## The starting design

How does the starting design sit on its target? The target is a Bet v I/Major latex protein domain-containing protein from Pentapetalae. Structures here are computed, and the effect of each sequence change is inferred from how a structure-prediction model rates the interface; nothing is measured.

Target sequence: MALAIQSTEISGDGGAGTISQINFAEGSQVKFIKNRVDELDEKNFWFKYSLIEGDGMMDKLENITYEVKLESTADGGSINKMTSTYHTKGDFVLTEEEIRAGKEKVLAMYKVGEAYLLQNPDAYA

Starting design: NSSSSSIDVTLKFPPLGKNSTIKPTFRQMRKVYQKLGILMYLYEQYSKEIKKAKGKKRKELEAELIKIALELFPGIDEETASEIFEELFKELN

Backbone model:
């Protein structure tokens, strides 16, 4: 069975400044995505990364940045505060409905990450 | 000229493993969130085509996105991932 992800290219050591490019199989709706680790602050449980290039971005978006702050909870989990910032070209801004739908998307997509780590607690260890 | 719009969400992540003293590490969380950003962007791009498509074509697009998610998160339960995405795809009807 053919893979959906054709290849990944990484420039950097995995820390701040690392750029990675994911290339998708021919015929996919998106040819590639390039992202960058912007900043990691483990002492303060904070990180920032960006989607800096990708198909469909060039006309409307300069980039998308994600910033996450983690706070431990007494039960052994965490409270994660995530800010997604869409840096748009020109006068385009997200409407109130697009922001609301975006929050619902983040909440739903987060369940993928939650399931992954609950099912694979040693991933990235 | 340029503009920016922000979406702020607060999420709770449960402890890992069978006891409450196992918690996600900084490295685990940052790796997961970076992949989730990729998936969120892909969902946005695929949504444009899924809304236009019907029948077999729509199912092919949906399956393609799920396949990418499974490859980004190797070891995730396929039924769980599919259920999450099926809920997301219903919002495009």
């Amino acid at each position: 069975m053919a893979l959906a992800i054709q290849s990944t290219e990484i420039s950097g050591d995995g820390g701040a400044g690392t750029i990675s490019q994911i290339n998708f199989a021919e015929g996919s709706q998106v040819k590639f995505i390039k992202n960058r680790v912007d900043e990691l602050d483990e002492k303060n449980f904070w990180f920032k990364y960006s989607l800096i290039e990708g198909d469909g971005m060039m006309d409307k978006l300069e980039n998308i940045t994600y910033e996450v702050k983690l706070e431990s909870t007494a039960d052994g989990g965490s409270i994660n505060k995530m800010t997604s910032t869409y840096h748009t070209k020109g006068d385009f801004v997200l409407t109130e409905e697009e922001i609301r739908a975006g929050k619902e998307k983040v909440l739903a997509m987060y369940k993928v990450g939650e399931a992954y780590l609950l099912q694979n607690p040693d991933a990235y260890a | 000229n340029s503009s920016s719009s922000s979406i702020d969400v607060t999420l709770k992540f449960p402890p890992l493993g069978k006891n409450s003293t196992i918690k996600p590490t900084f490295r685990q969380m940052r790796k997961v969130y970076q992949k989730l950003g990729i998936l969120m962007y892909l969902y946005e791009q695929y949504s444009k085509e899924i809304k236009k498509a019907k029948g077999k074509k729509r199912k092919e697009l949906e399956a393609e996105l799920i396949k990418i998610a499974l490859e980004l998160f190797p070891g995730i339960d396929e039924e769980t991932a599919s259920e999450i995405f099926e809920e997301l795809f219903k919002e495009l009807n």

The binder is a 93-residue minibinder with one strand and three helices. Its strand pairs backbone to backbone with the target strand running from S78 to T88, while I7, V9, L11 and F13 pack on the target helix that includes I99, L107, Y110 and L117. Binder helix 1 makes many of the remaining contacts: F26 sits by target F45, W46 and F47, Y33 by Y49, and Y41 by L51 and M57. Helix 2 touches the target's first residues, A2 to I5, and helix 3 touches K111 and V112.

## I7N + R30L + V32L + E71D

What if strand residue I7 becomes N, alongside R30L and V32L on helix 1 and E71D on helix 2?

Prediction: This variant is predicted to bind much worse, so the parent stays. I7 packs on target I99, G102 and K103; N7 keeps its backbone pairing with S84 but packs only on K103. L30 loses an H-bond to the backbone of G14 while gaining V37 and Y49, L32 keeps only L117, and D71 loses L3 and A4. Polar N7 probably suits this greasy patch poorly, but the four mutations can't be separated.

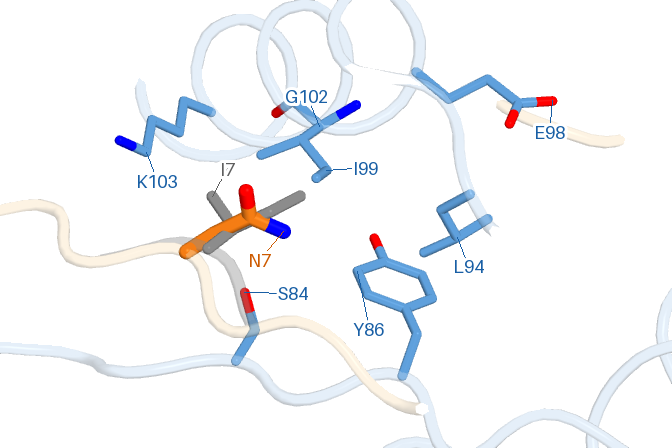
Close-up of I7N with target residues S84, Y86, L94, E98, I99, G102 and K103; old side chain gray, new one orange, target blue. The close-ups each come from a single predicted structure, whose polar contacts are dashed; some don't hold up in repeat predictions, and the text doesn't count them.

## F26H + Q28Y + E71L

Can helix 1 take F26H and Q28Y, with E71L on helix 2?

Prediction: Predicted binding is much reduced, and the parent is kept. H26 loses target D41 and W46 packing but gains an H-bond to the backbone of W46. Y28 packs on Y116, L117, A123 and Y124, yet gives up Q28's H-bonds to the backbones of P121 and A123. L71 loses E71's H-bonds to the backbones of A4 and I5. The lost polar contacts may matter, though no single mutation can be blamed.

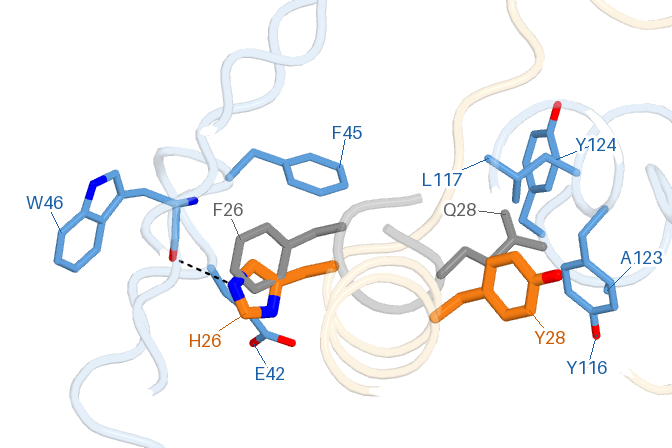
Close-up of F26H and Q28Y with target residues E42, F45, W46, Y116, L117, A123 and Y124.

## Y43F + E44D + E71R

Do Y43F and E44D on helix 1, with E71R on helix 2, change anything?

Prediction: Predicted binding is essentially unchanged, and the parent stays. F43 keeps Y43's packing on target K105 and M109. D44 keeps the salt bridge with K105 but loses Y86, perhaps a modest loss because the negative charge remains. R71 gives up the H-bonds to the backbones of A4 and I5 and packs only on I5.

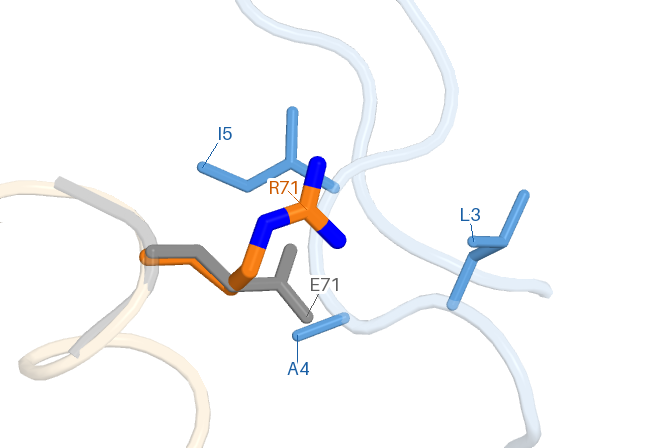
Close-up of E71R with target residues L3, A4 and I5.

## F13M + F26R + E71L + I84Y

What follows from F13M at the strand's end, F26R on helix 1, E71L on helix 2 and I84Y on helix 3?

Prediction: The variant is predicted to bind much worse; the parent is retained. M13 still pairs with target S78 and packs on E114, but loses Y110 and L117. R26 touches only E42 and F45, L71 loses its H-bonds, and Y84 keeps K111 and V112. Replacing two aromatic side chains beside target aromatics is a plausible cause, not an isolated one.

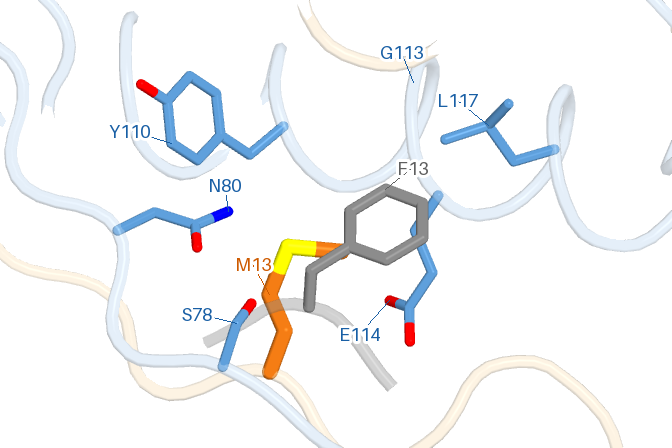
Close-up of F13M with target residues S78, N80, Y110, G113, E114 and L117.

## P24R + Y33D + P74A

How does the binder respond to P24R and Y33D on helix 1, plus P74A in the loop before helix 3?

Prediction: Predicted binding is improved, and this variant becomes the new parent. P24 has no steady contact, whereas R24 forms a salt bridge with target D122, an H-bond to the backbone of P121 and packing on A125. D33 loses N80 and M82 but gains an H-bond to Y110. A74, like P74, makes only marginal contact. Opposite charges at R24 and D122 may help, though the three mutations are not separated.

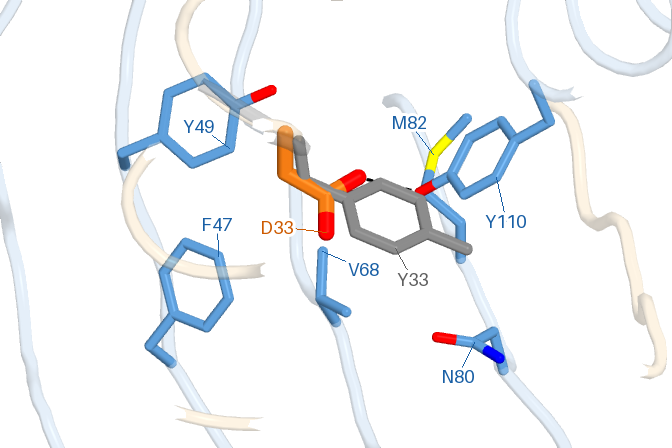
Close-up of Y33D with target residues F47, Y49, V68, N80, M82 and Y110.

## L11I + P15K + R24K + D33N

Are close relatives as good: L11I on the strand, P15K in the loop after it, and R24K and D33N on helix 1?

Prediction: Predicted binding is about the same, so the parent stays. I11 loses target L107 but keeps Y110. K15 retains only G76. K24 drops the H-bond to the backbone of P121 yet keeps the salt bridge with D122, and N33 keeps its H-bond to Y110 while losing V68. The conserved positive charge at 24 may help explain the tolerance.

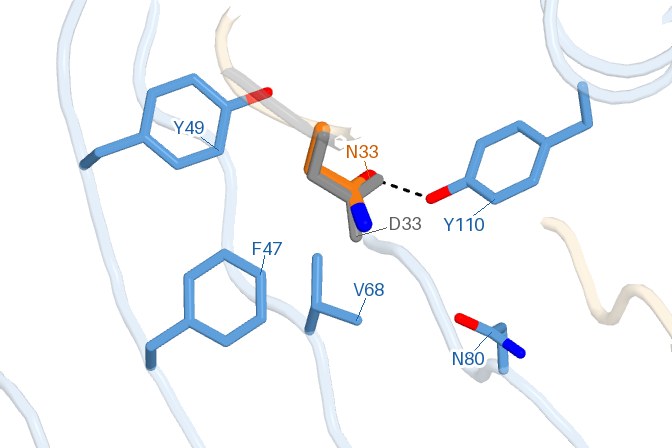
Close-up of D33N with target residues F47, Y49, V68, N80 and Y110.

## S3K + S5R + D8S + V9I

What do four strand mutations, S3K, S5R, D8S and V9I, do together?

Prediction: The variant is predicted to bind about as well as the parent, which is kept. K3 loses an H-bond to the backbone of G90, while R5 gains a salt bridge with target E96. S8 keeps the H-bond to T83. I9 trades K103 for M82 and Y110, a mild exchange perhaps because both side chains are greasy.

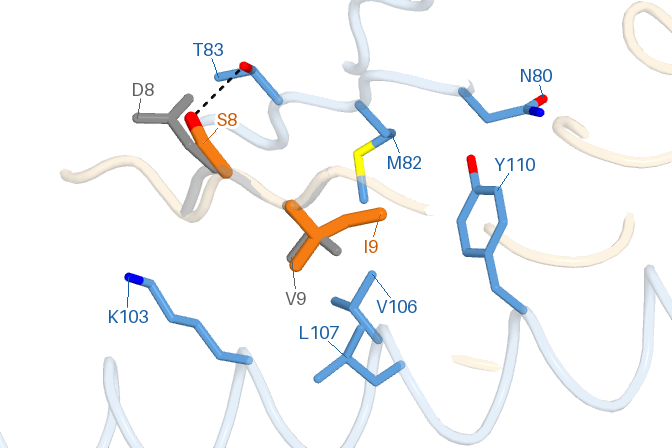
Close-up of V9I and D8S with target residues N80, M82, T83, K103, V106, L107 and Y110.

## R30M + K35R + L61A

Can helix 1 accept R30M and K35R while helix 2 takes L61A?

Prediction: Predicted binding is practically unchanged; the parent remains. M30 loses the salt bridge with target E42 and the H-bond to the backbone of G14, but still packs on L40 and F47. R35 keeps its H-bond to Y124, and A61 nearly loses Q29. M30's greasy contacts may be enough here.

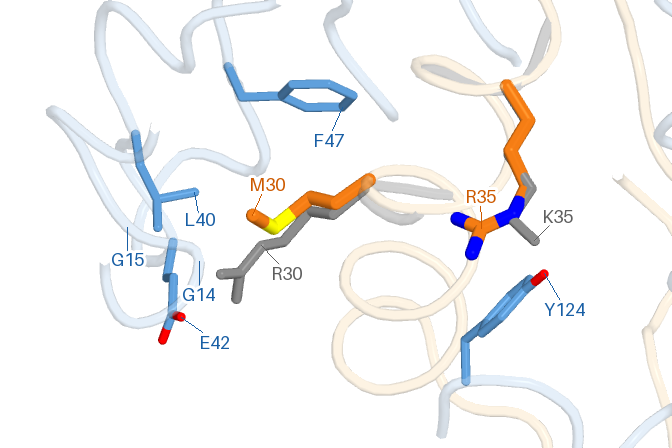
Close-up of R30M and K35R with target residues G14, G15, L40, E42, F47 and Y124.

## I7S + D8N + Y41V + I84R

What if I7S and D8N on the strand meet Y41V on helix 1 and I84R on helix 3?

Prediction: This variant is predicted to bind worse, and the parent stays. S7 loses packing on target I99, G102 and K103, while N8 keeps T83. V41 keeps I33 and L51 but loses the H-bonds to the backbones of D55 and M57. R84 retains only V112. The smaller, more polar S7 and the nonpolar V41 each remove useful contacts, so the blame is probably shared.

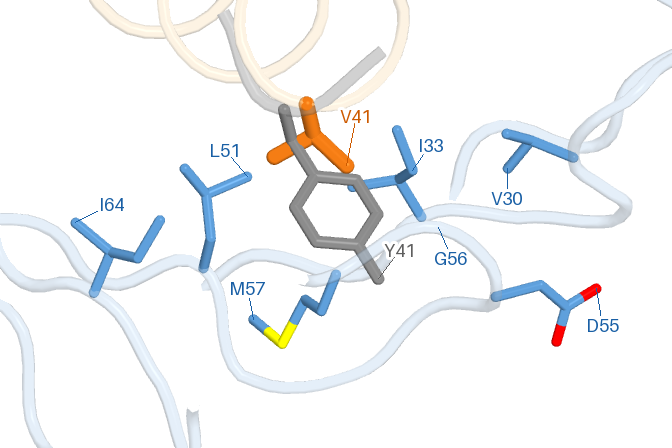
Close-up of Y41V with target residues V30, I33, L51, D55, G56, M57 and I64.

## K35E + Y41K + I76K

How do charges fare at K35E and Y41K on helix 1 and I76K in the loop before helix 3?

Prediction: Predicted binding is much reduced, leaving the parent in place. E35 loses the H-bond to target Y124. K41 packs on L51 and M57 but loses I33 and both H-bonds to the backbones of D55 and M57. K76 loses V112 and Y116. Charge in greasy surroundings is a likely problem at 41 and 76, though their shares are unknown.

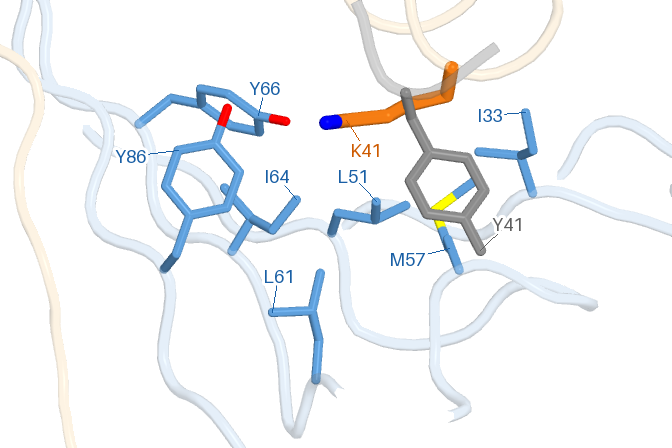
Close-up of Y41K with target residues I33, L51, M57, L61, I64, Y66 and Y86.

## D33E + L61I + E71K

Does a longer acid work in D33E on helix 1, with L61I and E71K on helix 2?

Prediction: The variant is predicted to bind much worse; the parent holds. E33 keeps packing on target F47, Y49, V68 and Y110, and H-bonds to Y49 and Y110. I61 swaps Q29 for M1, and K71 loses the H-bonds to the backbones of A4 and I5. These contacts don't fully explain so large a drop.

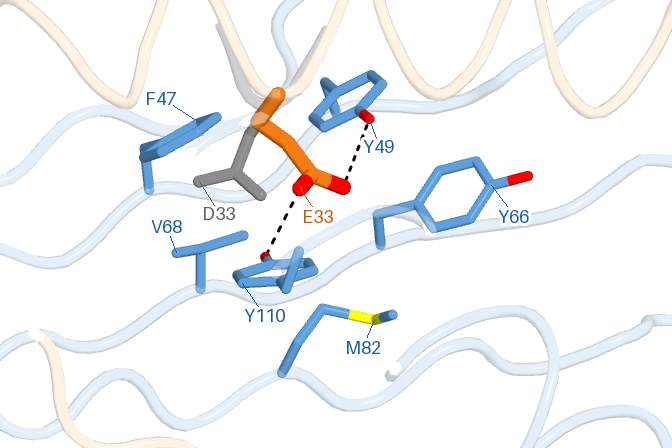
Close-up of D33E with target residues F47, Y49, Y66, V68, M82 and Y110.

## D8T + L11V + F26Y + E44D

What do D8T and L11V on the strand do beside F26Y and E44D on helix 1?

Prediction: The variant is predicted to bind better and becomes the new parent. T8 keeps the H-bond to target T83 and adds packing on K81. V11 loses L107 but keeps Y110, and D44 keeps the salt bridge with K105. Y26 still packs on F45, W46 and F47 and adds H-bonds to the backbones of D41 and W46. A polar aromatic plausibly suits that site, but the gain belongs to the set.

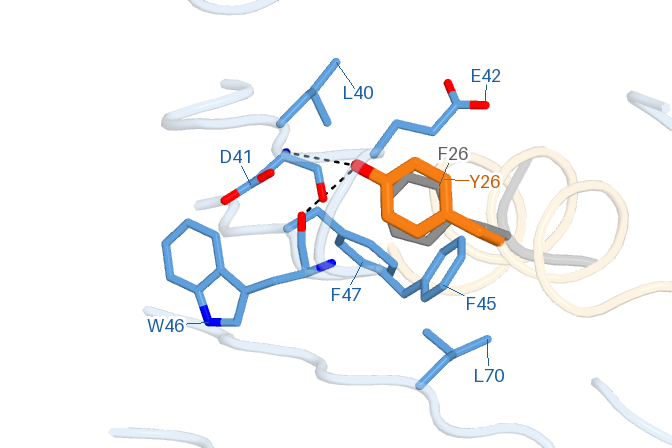
Close-up of F26Y with target residues L40, D41, E42, F45, W46, F47 and L70.

## F13M + S20V + I22V + L39R

What if F13M on the strand joins S20V in the loop before helix 1, and I22V and L39R on helix 1?

Prediction: Predicted binding is much reduced, so the parent stays. M13 loses target Y110 but keeps E114. V20 makes as little contact as S20, and V22 loses only the target's E71. R39 loses M109 and gains nothing. Losing an aromatic at 13 and a greasy side chain at 39 are both reasonable suspects.

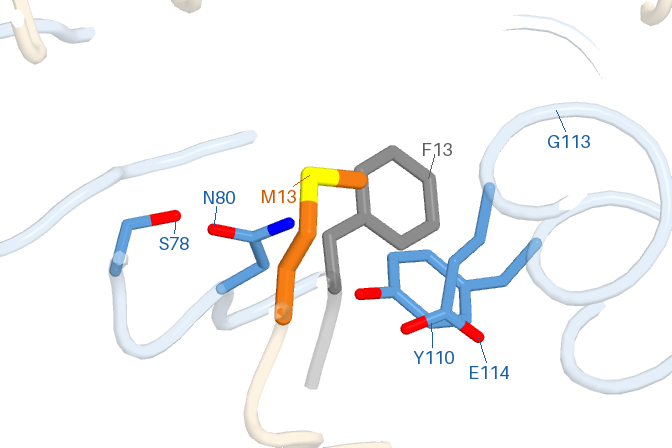
Close-up of F13M with target residues S78, N80, Y110, G113 and E114.

## L16V + R24Y + Y46T + G75Q

How do L16V and G75Q in loops combine with R24Y and Y46T on helix 1?

Prediction: This variant is predicted to bind worse; the parent is kept. V16 trades target L118 for P121. Y24 gains an H-bond to the backbone of D122 but loses the salt bridge, as an uncharged side chain must. T46 loses the H-bond to the backbone of Q29, and Q75 the backbone H-bond to N120. Which loss matters most is unresolved.

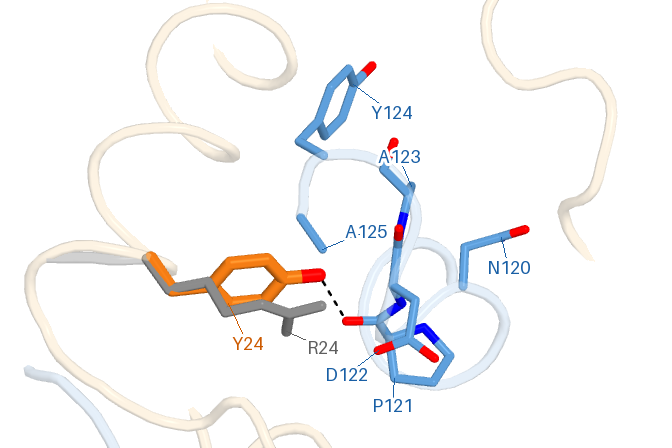
Close-up of R24Y with target residues N120, P121, D122, A123, Y124 and A125.

## S2N + T10V + V11F + R30K

Can S2N, T10V and V11F enrich the strand while R30K changes helix 1?

Prediction: Predicted binding is roughly unchanged, and the parent stays. N2 gains an H-bond to the backbone of target G90, V10 packs on K81, and F11 adds L107, K111 and E114. K30 loses the H-bond to the backbone of G14. The contacts don't show why these additions bring no benefit.

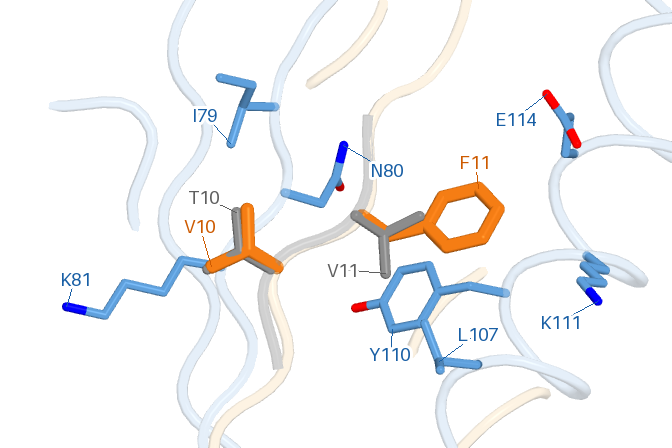
Close-up of V11F and T10V with target residues I79, N80, K81, L107, Y110, K111 and E114.

## N1D + K12Y + Q28W + L72V

What happens with N1D at the start, K12Y on the strand, Q28W on helix 1 and L72V on helix 2?

Prediction: The variant is predicted to bind much worse, and the parent remains. D1 keeps its backbone pairing with target G90. Y12 swaps a salt bridge with D75 for an H-bond. W28 packs on G113, L117 and Y124 but loses the H-bonds to the backbones of P121 and A123, and V72 nearly loses I5. Bulky W28 may fit poorly, but it isn't tested alone.

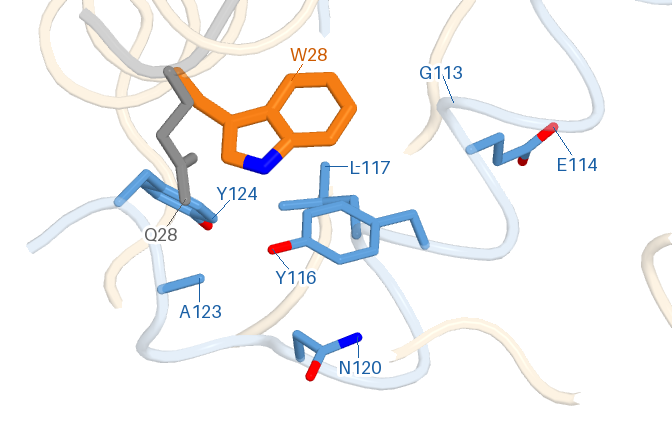
Close-up of Q28W with target residues G113, E114, Y116, L117, N120, A123 and Y124.

## K35H + L36F + E64R

Does helix 1 tolerate K35H and L36F, with E64R on helix 2?

Prediction: Predicted binding is much reduced; the parent is unchanged. H35 keeps the H-bond to target Y124, and F36 trades Y110 for V112 while keeping M109 and G113. R64 swaps an H-bond to S28 for one to the backbone of M1. The contacts leave this large drop unexplained.

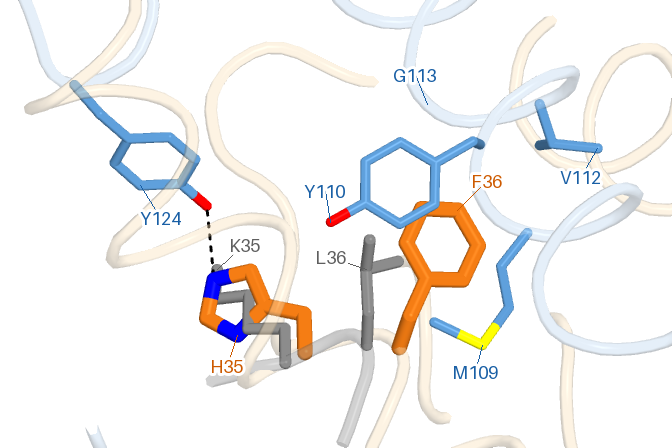
Close-up of L36F and K35H with target residues M109, Y110, V112, G113 and Y124.

## The final design

Which design stands at the end? It is the parent carrying P24R + Y33D + P74A and then D8T + L11V + F26Y + E44D, predicted to bind much better than the start.

Final design: NSSSSSITVTVKFPPLGKNSTIKRTYRQMRKVDQKLGILMYLYDQYSKEIKKAKGKKRKELEAELIKIALELFAGIDEETASEIFEELFKELN

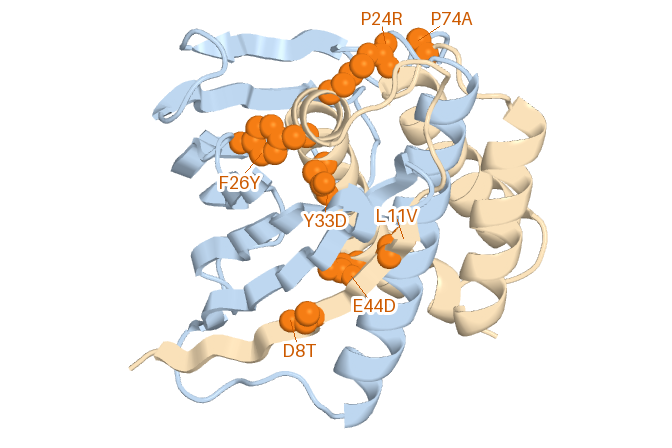
The whole final complex, target pale blue and binder pale orange, with the side chains that differ from the start as orange spheres.

## What this target wants

What do the predictions favor in a binder? They favor a strand paired with the target's S78 to T88, with greasy side chains facing its helix. Position 7 looks best left as I, since both polar replacements sit in weaker variants. Position 9 accepts V or I, and 11 accepts L, I, V or F. Position 13 seems to want F: M appears twice, each time in a much weaker variant.

On helix 1, position 26 favors an aromatic, with Y in an improved variant and H and R in much weaker ones. Y41, which combines packing with H-bonds, is worth keeping. Position 24 favors positive charge near D122, as R or K. D or N serves at 33, while E appears only in a much weaker variant. An acid at 44, D or E, keeps the salt bridge with K105.

What is best avoided? Probably polar or charged side chains at 7, 41 and 76, and large aromatics at 28. Position 30 is more forgiving, since M and K leave predicted binding unchanged, and position 71 is unclear, since R is tolerated but D, L and K sit in much weaker variants. Nearly all these lessons come from mutations made together, so each is a lead to test singly.